The target is a bacterial PD(D/E)XK endonuclease domain-containing protein, possibly a single domain of it. Its site spans helices, strands and loops, mixing lysines and arginines with small hydrophobic patches.

Target: MFARVPYADLNSRQRENYNFHKLAARMADYGFNCIRLTDDWQGADFIAVHVDGETFLKVQLKGRLVIDRKYLGKQIYVAFLHGDEAYLYDHDAFVRHLETNGLIGDASVTWHDKGFRSWPSPPAWAITYLQDYRISA

Starting antibody Fv: VH: EVQLVQSGAEVKKPGESLKISCKGSGYTFDKWFIGWVRQMPGKGLEWMGIIDPDESETRYSPSFQGQVTISADKSITTAYLQWSSLKASDTAMYYCARENDYSEGTLEYWGQGTLVTVSS VL: DIVMTQTPLSSPVTLGQPASISCRSSQSLLEPDGETYLSWLQQRPGQPPRLLIYKVSSRASGVPDRFSGSGAGTDFTLKISRVEAEDVGVYYCMQTLKDPYTFGGGTKVEIK

A model of the two together, with the target as the first chain:
Amino acid sequence: MFARVPYADLNSRQRENYNFHKLAARMADYGFNCIRLTDDWQGADFIAVHVDGETFLKVQLKGRLVIDRKYLGKQIYVAFLHGDEAYLYDHDAFVRHLETNGLIGDASVTWHDKGFRSWPSPPAWAITYLQDYRISA
Amino acid sequence: EVQLVQSGAEVKKPGESLKISCKGSGYTFDKWFIGWVRQMPGKGLEWMGIIDPDESETRYSPSFQGQVTISADKSITTAYLQWSSLKASDTAMYYCARENDYSEGTLEYWGQGTLVTVSS
Amino acid sequence: DIVMTQTPLSSPVTLGQPASISCRSSQSLLEPDGETYLSWLQQRPGQPPRLLIYKVSSRASGVPDRFSGSGAGTDFTLKISRVEAEDVGVYYCMQTLKDPYTFGGGTKVEIK
């Protein structure tokens, strides 16, 4: 006899573990085995290993859509949960998409000044982009 | 619910060290930035800096760079503001605030404040 | 640093009447994605600041609809359509486009 525990009642580490298990369960349907890292090896929280034996993803698990200069050139994928959806995107490809579409171009003070940008609620243009990167339950 | 609970009021003398705390609860602590804001008696608000608790990366206002240290311990969901040598001009109310989204620019949840009084 | 200039410094109002607070930034707060990084805070006497409005016009959770924000670029306005006794306090605009984050000097709203 087990009761559901509200996400809000979980502490920080419990929420991180919860999010990882939820994401990993979805990635299993895509052929990935997710292996957590005990330290921040090359900027990744976990490695996703595909059943093909050749595909390995370095993944950062975030609470929201993010871009960060420290991930550039490191072949990092970013995953986050929003509502009932999970998304997994190639960080540098997303940055290039934003630059190409003028969303963070030369005039973006936040990106150029801070080297970091995030959106707790993904904007409509971001949801449009992310539809191709959704990890379905 | 999201809460930021700060340590109690402090009465200090010039030259003493001090470390005040801001404990977060009701959310995933290391997924959100914590900022610190000073309010001198009868004055407005001044942003002191911000920390990413996940990376322990800090950014300071130029006015506070080298004057204070901002840190966090995510294992106990707590951010800190620290002086190595207090001055009388450090007398103020100090607030911590959680930034909802750095790119959206909001300090959405605020601690109750910590009054620091520095006098001879 | 982006300088934020608020007017008026004090706004005594009769209960039930509107109040309007202006904020001007020394440079545009607009990002290429169309977002503008201007917020409004309320600080009631003896209390910490409270977020009212973010991104110019979005009300924070639990904020009554008598508070509205408007503006673009460098000129912004907070309006209180019908001032209530609980609205007494100091109101600040804040920009978070660029470090350091900066605040307006504050506008004291009080009942006359």
């Amino acid at each position: 006899m087990f009761a559901r525990v509200p996400y809000a009642d979980l502490n920080s580490r419990q929420r991180e573990n919860y999010n990882f298990h939820k994401l990993a369960a979805r990635m299993a349907d895509y052929g990935f085995n997710c292996i957590r890292l005990t330290d921040d090896w090359q900027g990744a929280d976990f490695i996703a290993v595909h059943v093909d034996g050749e595909t390995f993803l370095k993944v950062q698990l975030k609470g929201r859509l993010v871009i960060d200069r420290k991930y550039l050139g490191k072949q990092i994928y970013v995953a986050f949960l929003h509502g009932d959806e999970a998304y997994l995107y190639d960080h540098d490809a997303f940055v290039r998409h934003l630059e190409t579409n003028g969303l963070i171009g030369d005039a973006s003070v936040t990106w150029h000044d801070k080297g970091f940008r995030s959106w707790p609620s993904p904007p409509a243009w971001a949801i449009t982009y992310l539809q191709d990167y959704r990890i379905s339950a | 619910e999201v809460q930021l609970v700060q340590s109690g009021a402090e009465v200090k003398k010039p030259g003493e060290s001090l470390k005040i705390s801001c404990k977060g609860s009701g959310y995933t602590f290391d997924k959100w930035f914590i900022g610190w804001v000073r309010q001198m008696p009868g004055k407005g608000l001044e942003w002191m800096g911000i920390i990413d608790p996940d990376e322990s990366e800090t950014r300071y206002s130029p006015s506070f760079q080298g004057q204070v240290t901002i840190s966090a311990d995510k294992s106990i969901t707590t951010a800190y503001l620290q002086w190595s040598s207090l001055k009388a001009s450090d007398t103020a109310m100090y607030y911590c605030a959680r930034e909802n989204d750095y790119s959206e620019g909001t300090l959405e949840y605020w601690g109750q404040g910590t009054l620091v009084t520095v006098s001879s | 640093d982006i300088v934020m200039t608020q007017t008026p410094l004090s706004s005594p109002v009769t209960l039930g009447q509107p109040a309007s607070i202006s904020c001007r930034s020394s440079q545009s707060l607009l990002e290429p994605d169309g977002e503008t990084y201007l917020s409004w805070l309320q600080q009631r006497p003896g209390q910490p600041p409270r977020l009212l409005i973010y991104k110019v016009s979005s009300r924070a959770s639990g904020v009554p609809d008598r508070f509205s924000g408007s503006g673009a670029g460098t000129d912004f306005t907070l309006k209180i359509s019908r001032v209530e006794a609980e609205d007494v306090g100091v109101y600040y605009c804040m920009q978070t486009l660029k470090d350091p984050y900066t605040f307006g000097g504050g506008t004291k709203v009080e009942i006359k």

Every structure and binding outcome described here comes from computation rather than experiment. Numbering is sequential along each chain; H: and L: mark the binder's heavy and light chains, and target residues have no prefix. Each candidate is compared with the template, the best design so far.

With H:F29→L/H:Y102→W/L:D33→L, predicted affinity falls sharply. In the template, L:D33 in CDR-L1 forms a salt bridge with R117, whereas H:Y102 only grazes R64 and H:F29 has no stable partner. Leucine cannot pair with a charge, which may contribute, but the candidate cannot be placed reliably and no mutation is isolated.

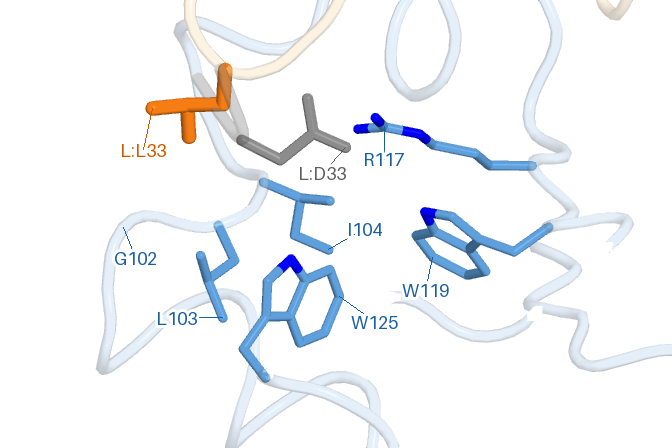
L:D33→L near L103, R117 and W125, with the old side chain gray, the new one orange and target residues blue. These views use one predicted model apiece and draw its polar contacts as dashes; the discussion ignores those that don't recur across predictions.

L:D33→I/L:Y37→E/L:D99→Q leaves predicted affinity about the same. Isoleucine exchanges the salt bridge for packing against L103, R117 and W125. The hydrogen bond from L:Y37 to R117 disappears, as do the backbone bond and like-charge proximity between L:D99 and D113. New packing and reduced repulsion may offset the lost bonds. The starting design remains the template.

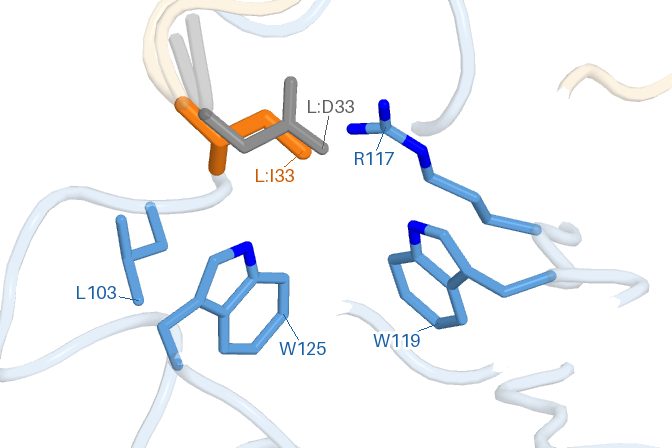
L:D33→I beside L103, R117, W119 and W125.

The modelled interaction is essentially unchanged by H:E57→D, which is not kept. Either acid at this CDR-H2 position forms a salt bridge with K70, suggesting that the flexible lysine accommodates a shorter partner.

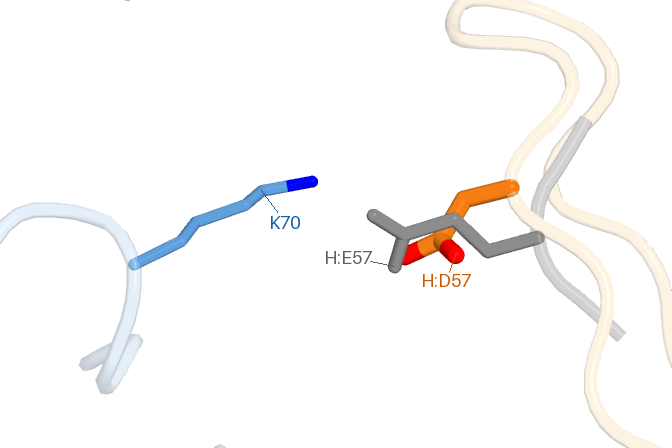
H:E57→D beside K70.

H:S103→A is predicted to boost binding and enters the template. The CDR-H3 serine has no lasting contact, and alanine merely brushes P120, but the binder shifts on the target. H:K31 gains a hydrogen bond to the G63 backbone, H:D101 pairs backbone to backbone with S121, and H:K74 meets S12, while CDR-L3 loses bonds to D113 and K114. The benefit of removing the hydroxyl therefore seems indirect.

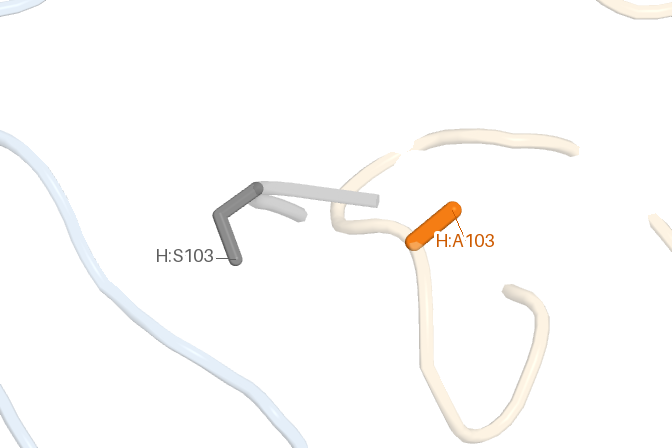
H:S103→A, with the old binder laid onto the new pose.

The candidate L:E31→N/L:D33→I/L:Y37→N is expected to be a much weaker binder. All the original residues engage R117, the acids through salt bridges and the tyrosine through a hydrogen bond; L:E31 also bonds to S108 and T110. No dependable complex emerges, plausibly because neutral replacements dismantle the acidic cradle that CDR-L1 offers this arginine.

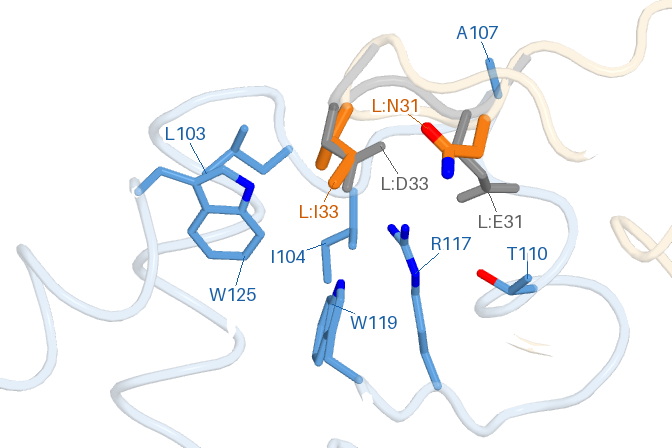
L:E31→N/L:D33→I near L103, T110 and R117, with the candidate laid onto the template's pose.

H:K31→H/H:R59→T/L:D33→M makes the modelled interaction far weaker. In the template, H:K31 bonds to G63 and R64, H:R59 lies near the like-charged K114, and L:D33 pairs with R117. Any relief of repulsion seems outweighed by disruption elsewhere, although the new arrangement is too uncertain to show where.

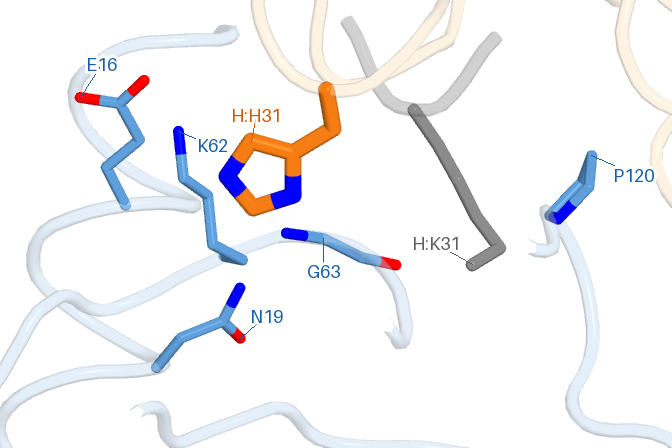
H:K31→H among E16, N19, K62 and G63.

Predicted affinity falls steeply with H:R59→G/H:E104→A/L:D33→L. Besides removing the charges near K114 and R117, this truncates a CDR-H3 glutamate that bonds to the S118 backbone and rests against P120. Alanine and leucine side chains cannot supply such polar bonds, a likely cost, but there is no trustworthy model of the new contacts.

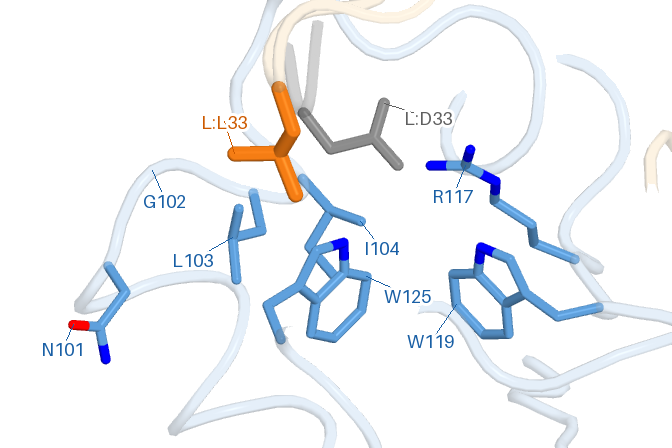
L:D33→L near L103, R117 and W125, with the candidate superimposed on the template's pose.

H:R59→W/H:D101→Y/L:P32→H is predicted to diminish binding greatly. Beforehand, H:R59 sits near K114, the H:D101 backbone bonds to S121, and L:P32 nestles against L103, I104, A107 and S108. Bulky rings may crowd these surfaces, and losing proline may loosen CDR-L1. The candidate's placement is unresolved, so both explanations remain tentative.

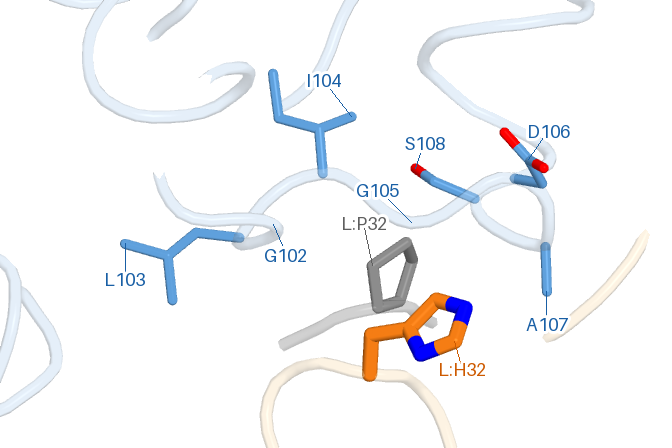
L:P32→H beside L103, I104, A107 and S108.

With H:F29→L/L:L97→F/L:Y101→W, the modelled interaction gets weaker. H:L29 now lies against Y7, neighbouring H:D30 gains a salt bridge with R15, and L:F97 preserves the contact with V109. However, L:W101 loses a faint contact with K114, and hydrogen bonds from H:E104 and L:E31 to the backbones of S118 and V109 disappear. These losses may outweigh the gains.

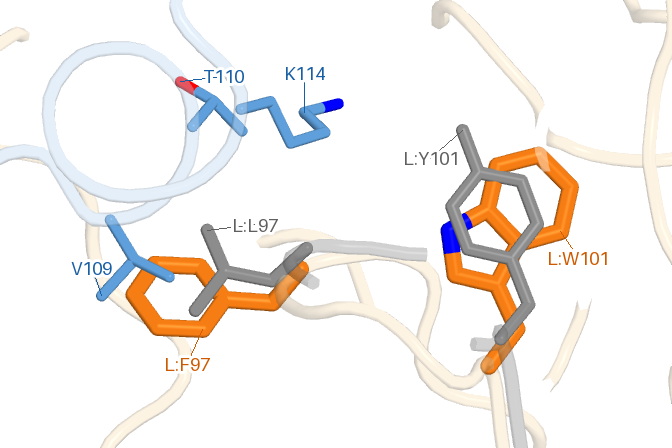
L:L97→F/L:Y101→W near V109, T110 and K114.

Alone, L:L97→F has little effect on predicted affinity and is set aside. Leucine at this CDR-L3 position packs against V109, whereas phenylalanine only skims T110, and L:E31 loses bonds to the target backbone. The previous decline thus probably involves the other mutations or their combination with this one.

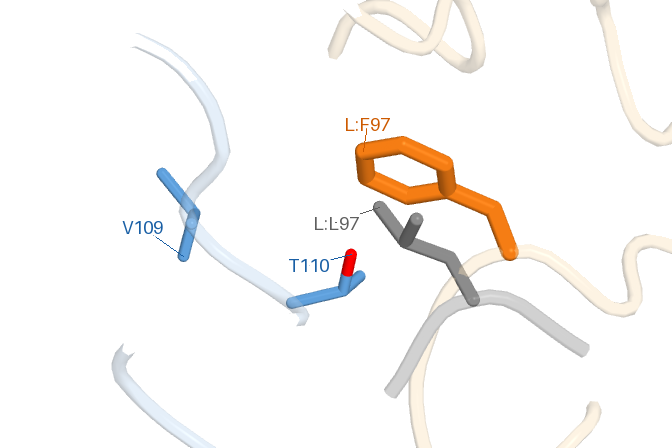
L:L97→F beside V109 and T110.

H:W32→F/L:D33→N/L:Y37→E is expected to give a comparable binder, so the template stands. The smaller ring of H:F32 still covers P120. L:N33 keeps contact with L103 but loses the salt bridge to R117, which pairs instead with L:E37 and L:E35. The negative charge facing this arginine can apparently move within CDR-L1.

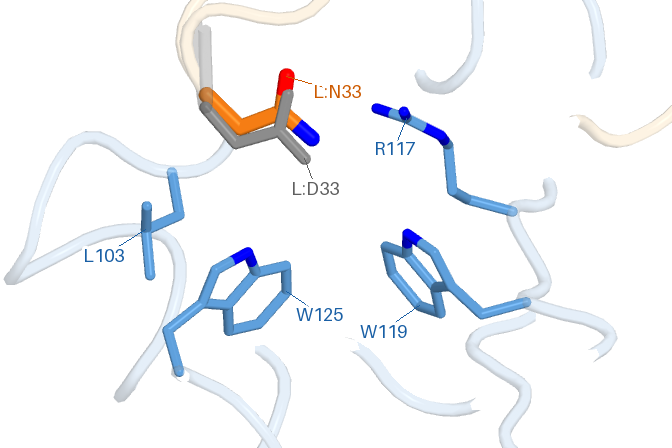
L:D33→N near L103, R117, W119 and W125.

Predicted affinity rises with H:K31→Y/L:L97→F/L:D99→E, and all three mutations are carried forward. Where lysine bonded to the G63 backbone, the CDR-H1 tyrosine packs against K62 and G63 and hydrogen-bonds to N19. The longer L:E99 settles against K114, which aspartate scarcely reached, and L:F97 retains V109. The CDR-H1 backbone also gains bonds to S12 and R15. Since L:L97→F is neutral alone, the gain probably involves the other mutations, whose shares cannot be separated.

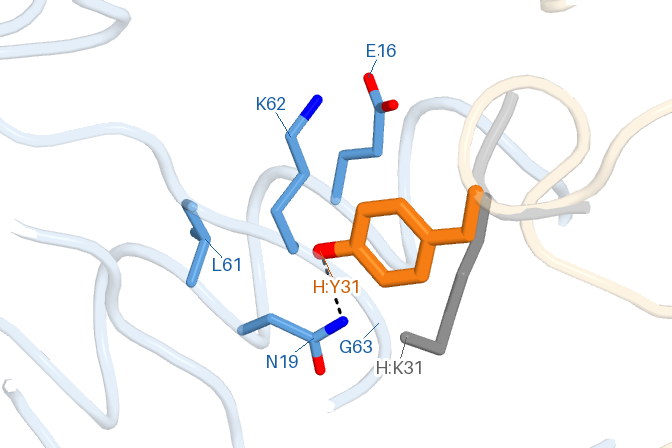
H:K31→Y near N19, K62 and G63, with the old binder laid onto the new pose.

H:N100→I is predicted to diminish binding. Both residues make only glancing contact with P120, but salt bridges from H:E99 to R64 and from H:E104 to K114 are lost. A branched hydrophobic side chain may reshape CDR-H3 enough to displace these acids.

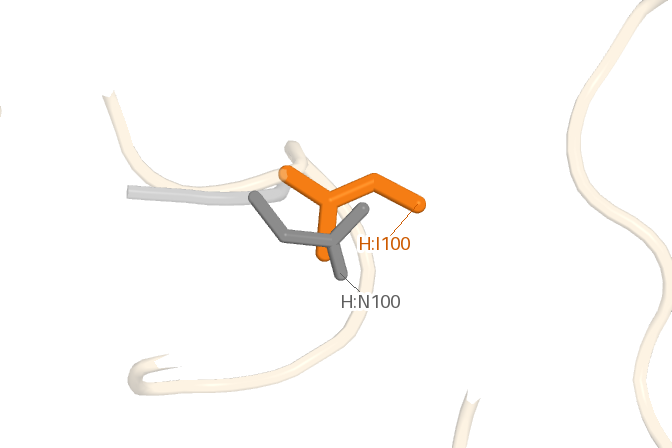
A close view of H:N100→I.

The modelled interaction gets stronger with H:T28→I/H:F33→W/H:N100→S, which becomes the template. Isoleucine extends threonine's packing on E16 to R15, plausibly using the aliphatic stems of these charged helix residues. H:W33 only brushes R64 and F116, where phenylalanine rested against F116, and H:S100 remains marginal to P120. The contacts do not establish which mutation is responsible.

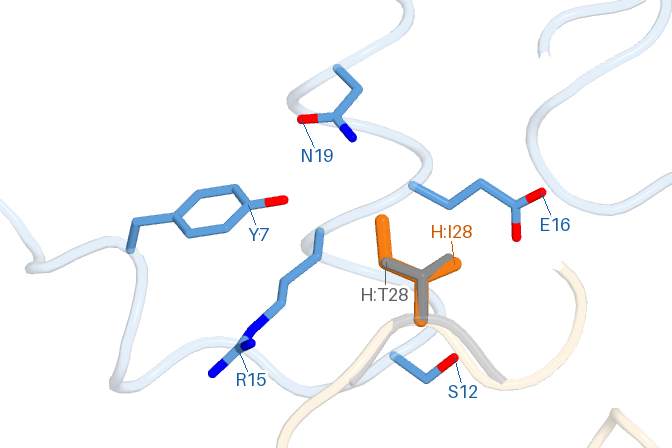
H:T28→I near S12, R15 and E16.

Predicted affinity holds roughly steady with L:Y101→T, which is not adopted. The CDR-L3 tyrosine hydrogen-bonds to K114, whereas the shorter threonine finds no consistent partner. That bond appears dispensable, perhaps because H:E104 and L:E99 also engage the lysine.

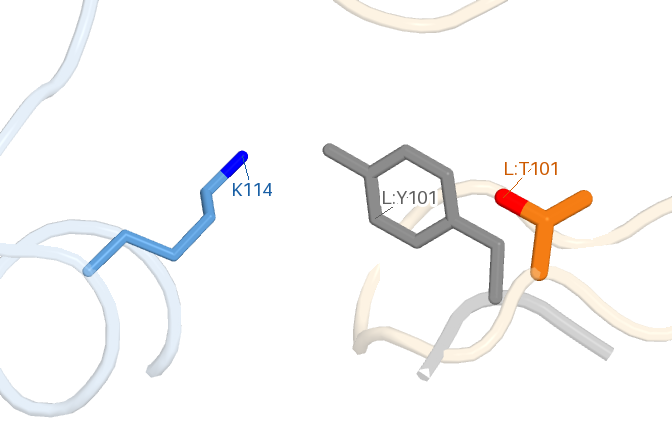
L:Y101→T beside K114.

H:Y31→L is expected to yield a far weaker binder. Leucine retains the backbone hydrogen bond to R64 and the packing on G63, but loses tyrosine's contacts with E16 and K62. This isolated mutation suggests that the position rewards the reach and broad face of the phenol ring more than hydrophobicity alone.

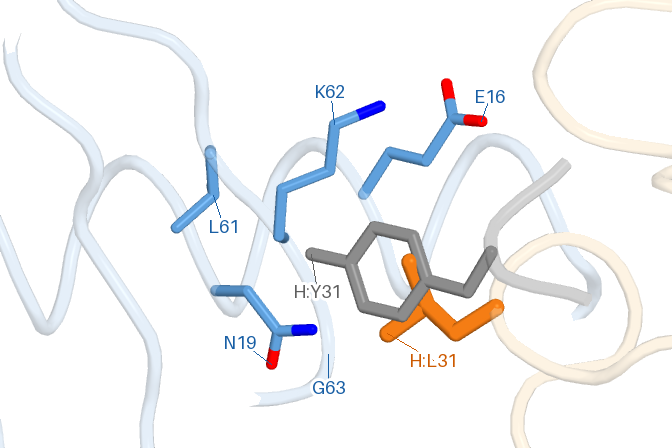
H:Y31→L among E16, K62 and G63.

The best design overall carries H:T28→I/H:K31→Y/H:F33→W/H:N100→S/H:S103→A/L:L97→F/L:D99→E. Its predicted affinity is far above that of the starting design, and its interface is modelled with confidence.

Final design: VH: EVQLVQSGAEVKKPGESLKISCKGSGYIFDYWWIGWVRQMPGKGLEWMGIIDPDESETRYSPSFQGQVTISADKSITTAYLQWSSLKASDTAMYYCARESDYAEGTLEYWGQGTLVTVSS VL: DIVMTQTPLSSPVTLGQPASISCRSSQSLLEPDGETYLSWLQQRPGQPPRLLIYKVSSRASGVPDRFSGSGAGTDFTLKISRVEAEDVGVYYCMQTFKEPYTFGGGTKVEIK

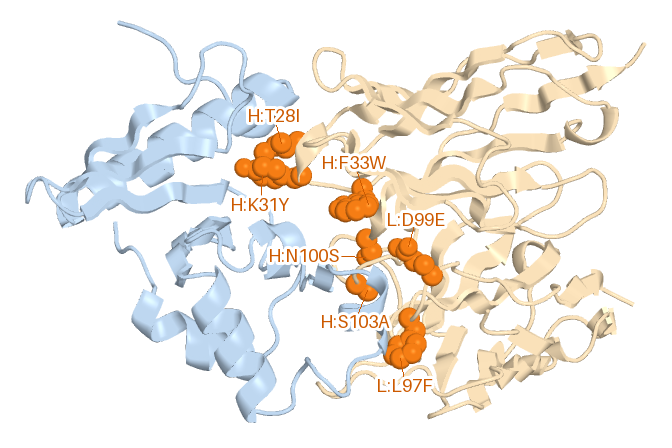
The final complex, with the target pale blue, the binder pale orange and side chains that differ from the start as orange spheres.

The predictions favor a binder that combines close CDR-H1 packing with acids facing the target's basic residues. H:Y31 is the best-supported side chain, spanning E16, K62 and G63, with aliphatic H:I28 against R15 and E16 and aromatic H:W32 over P120. Among the acids, H:D54 meets K62, H:E55 and H:E57 meet K70, H:E99 meets R64, and H:E104 meets K114 while bonding to S118. Small residues, H:A103 and possibly H:S100, suit the intervening stretch of CDR-H3. In the light chain, L:E31, L:D33 and L:Y37 surround R117, while compact L:P32 fits the adjacent target loop.

The predictions disfavor leucine in place of H:Y31, isoleucine at heavy position 100 and, less certainly, several bulky substitutions at once. They also argue against depleting the negative charge around R117: replacing L:D33, tried only alongside other mutations, is tolerated only in candidates that also carry L:Y37→E.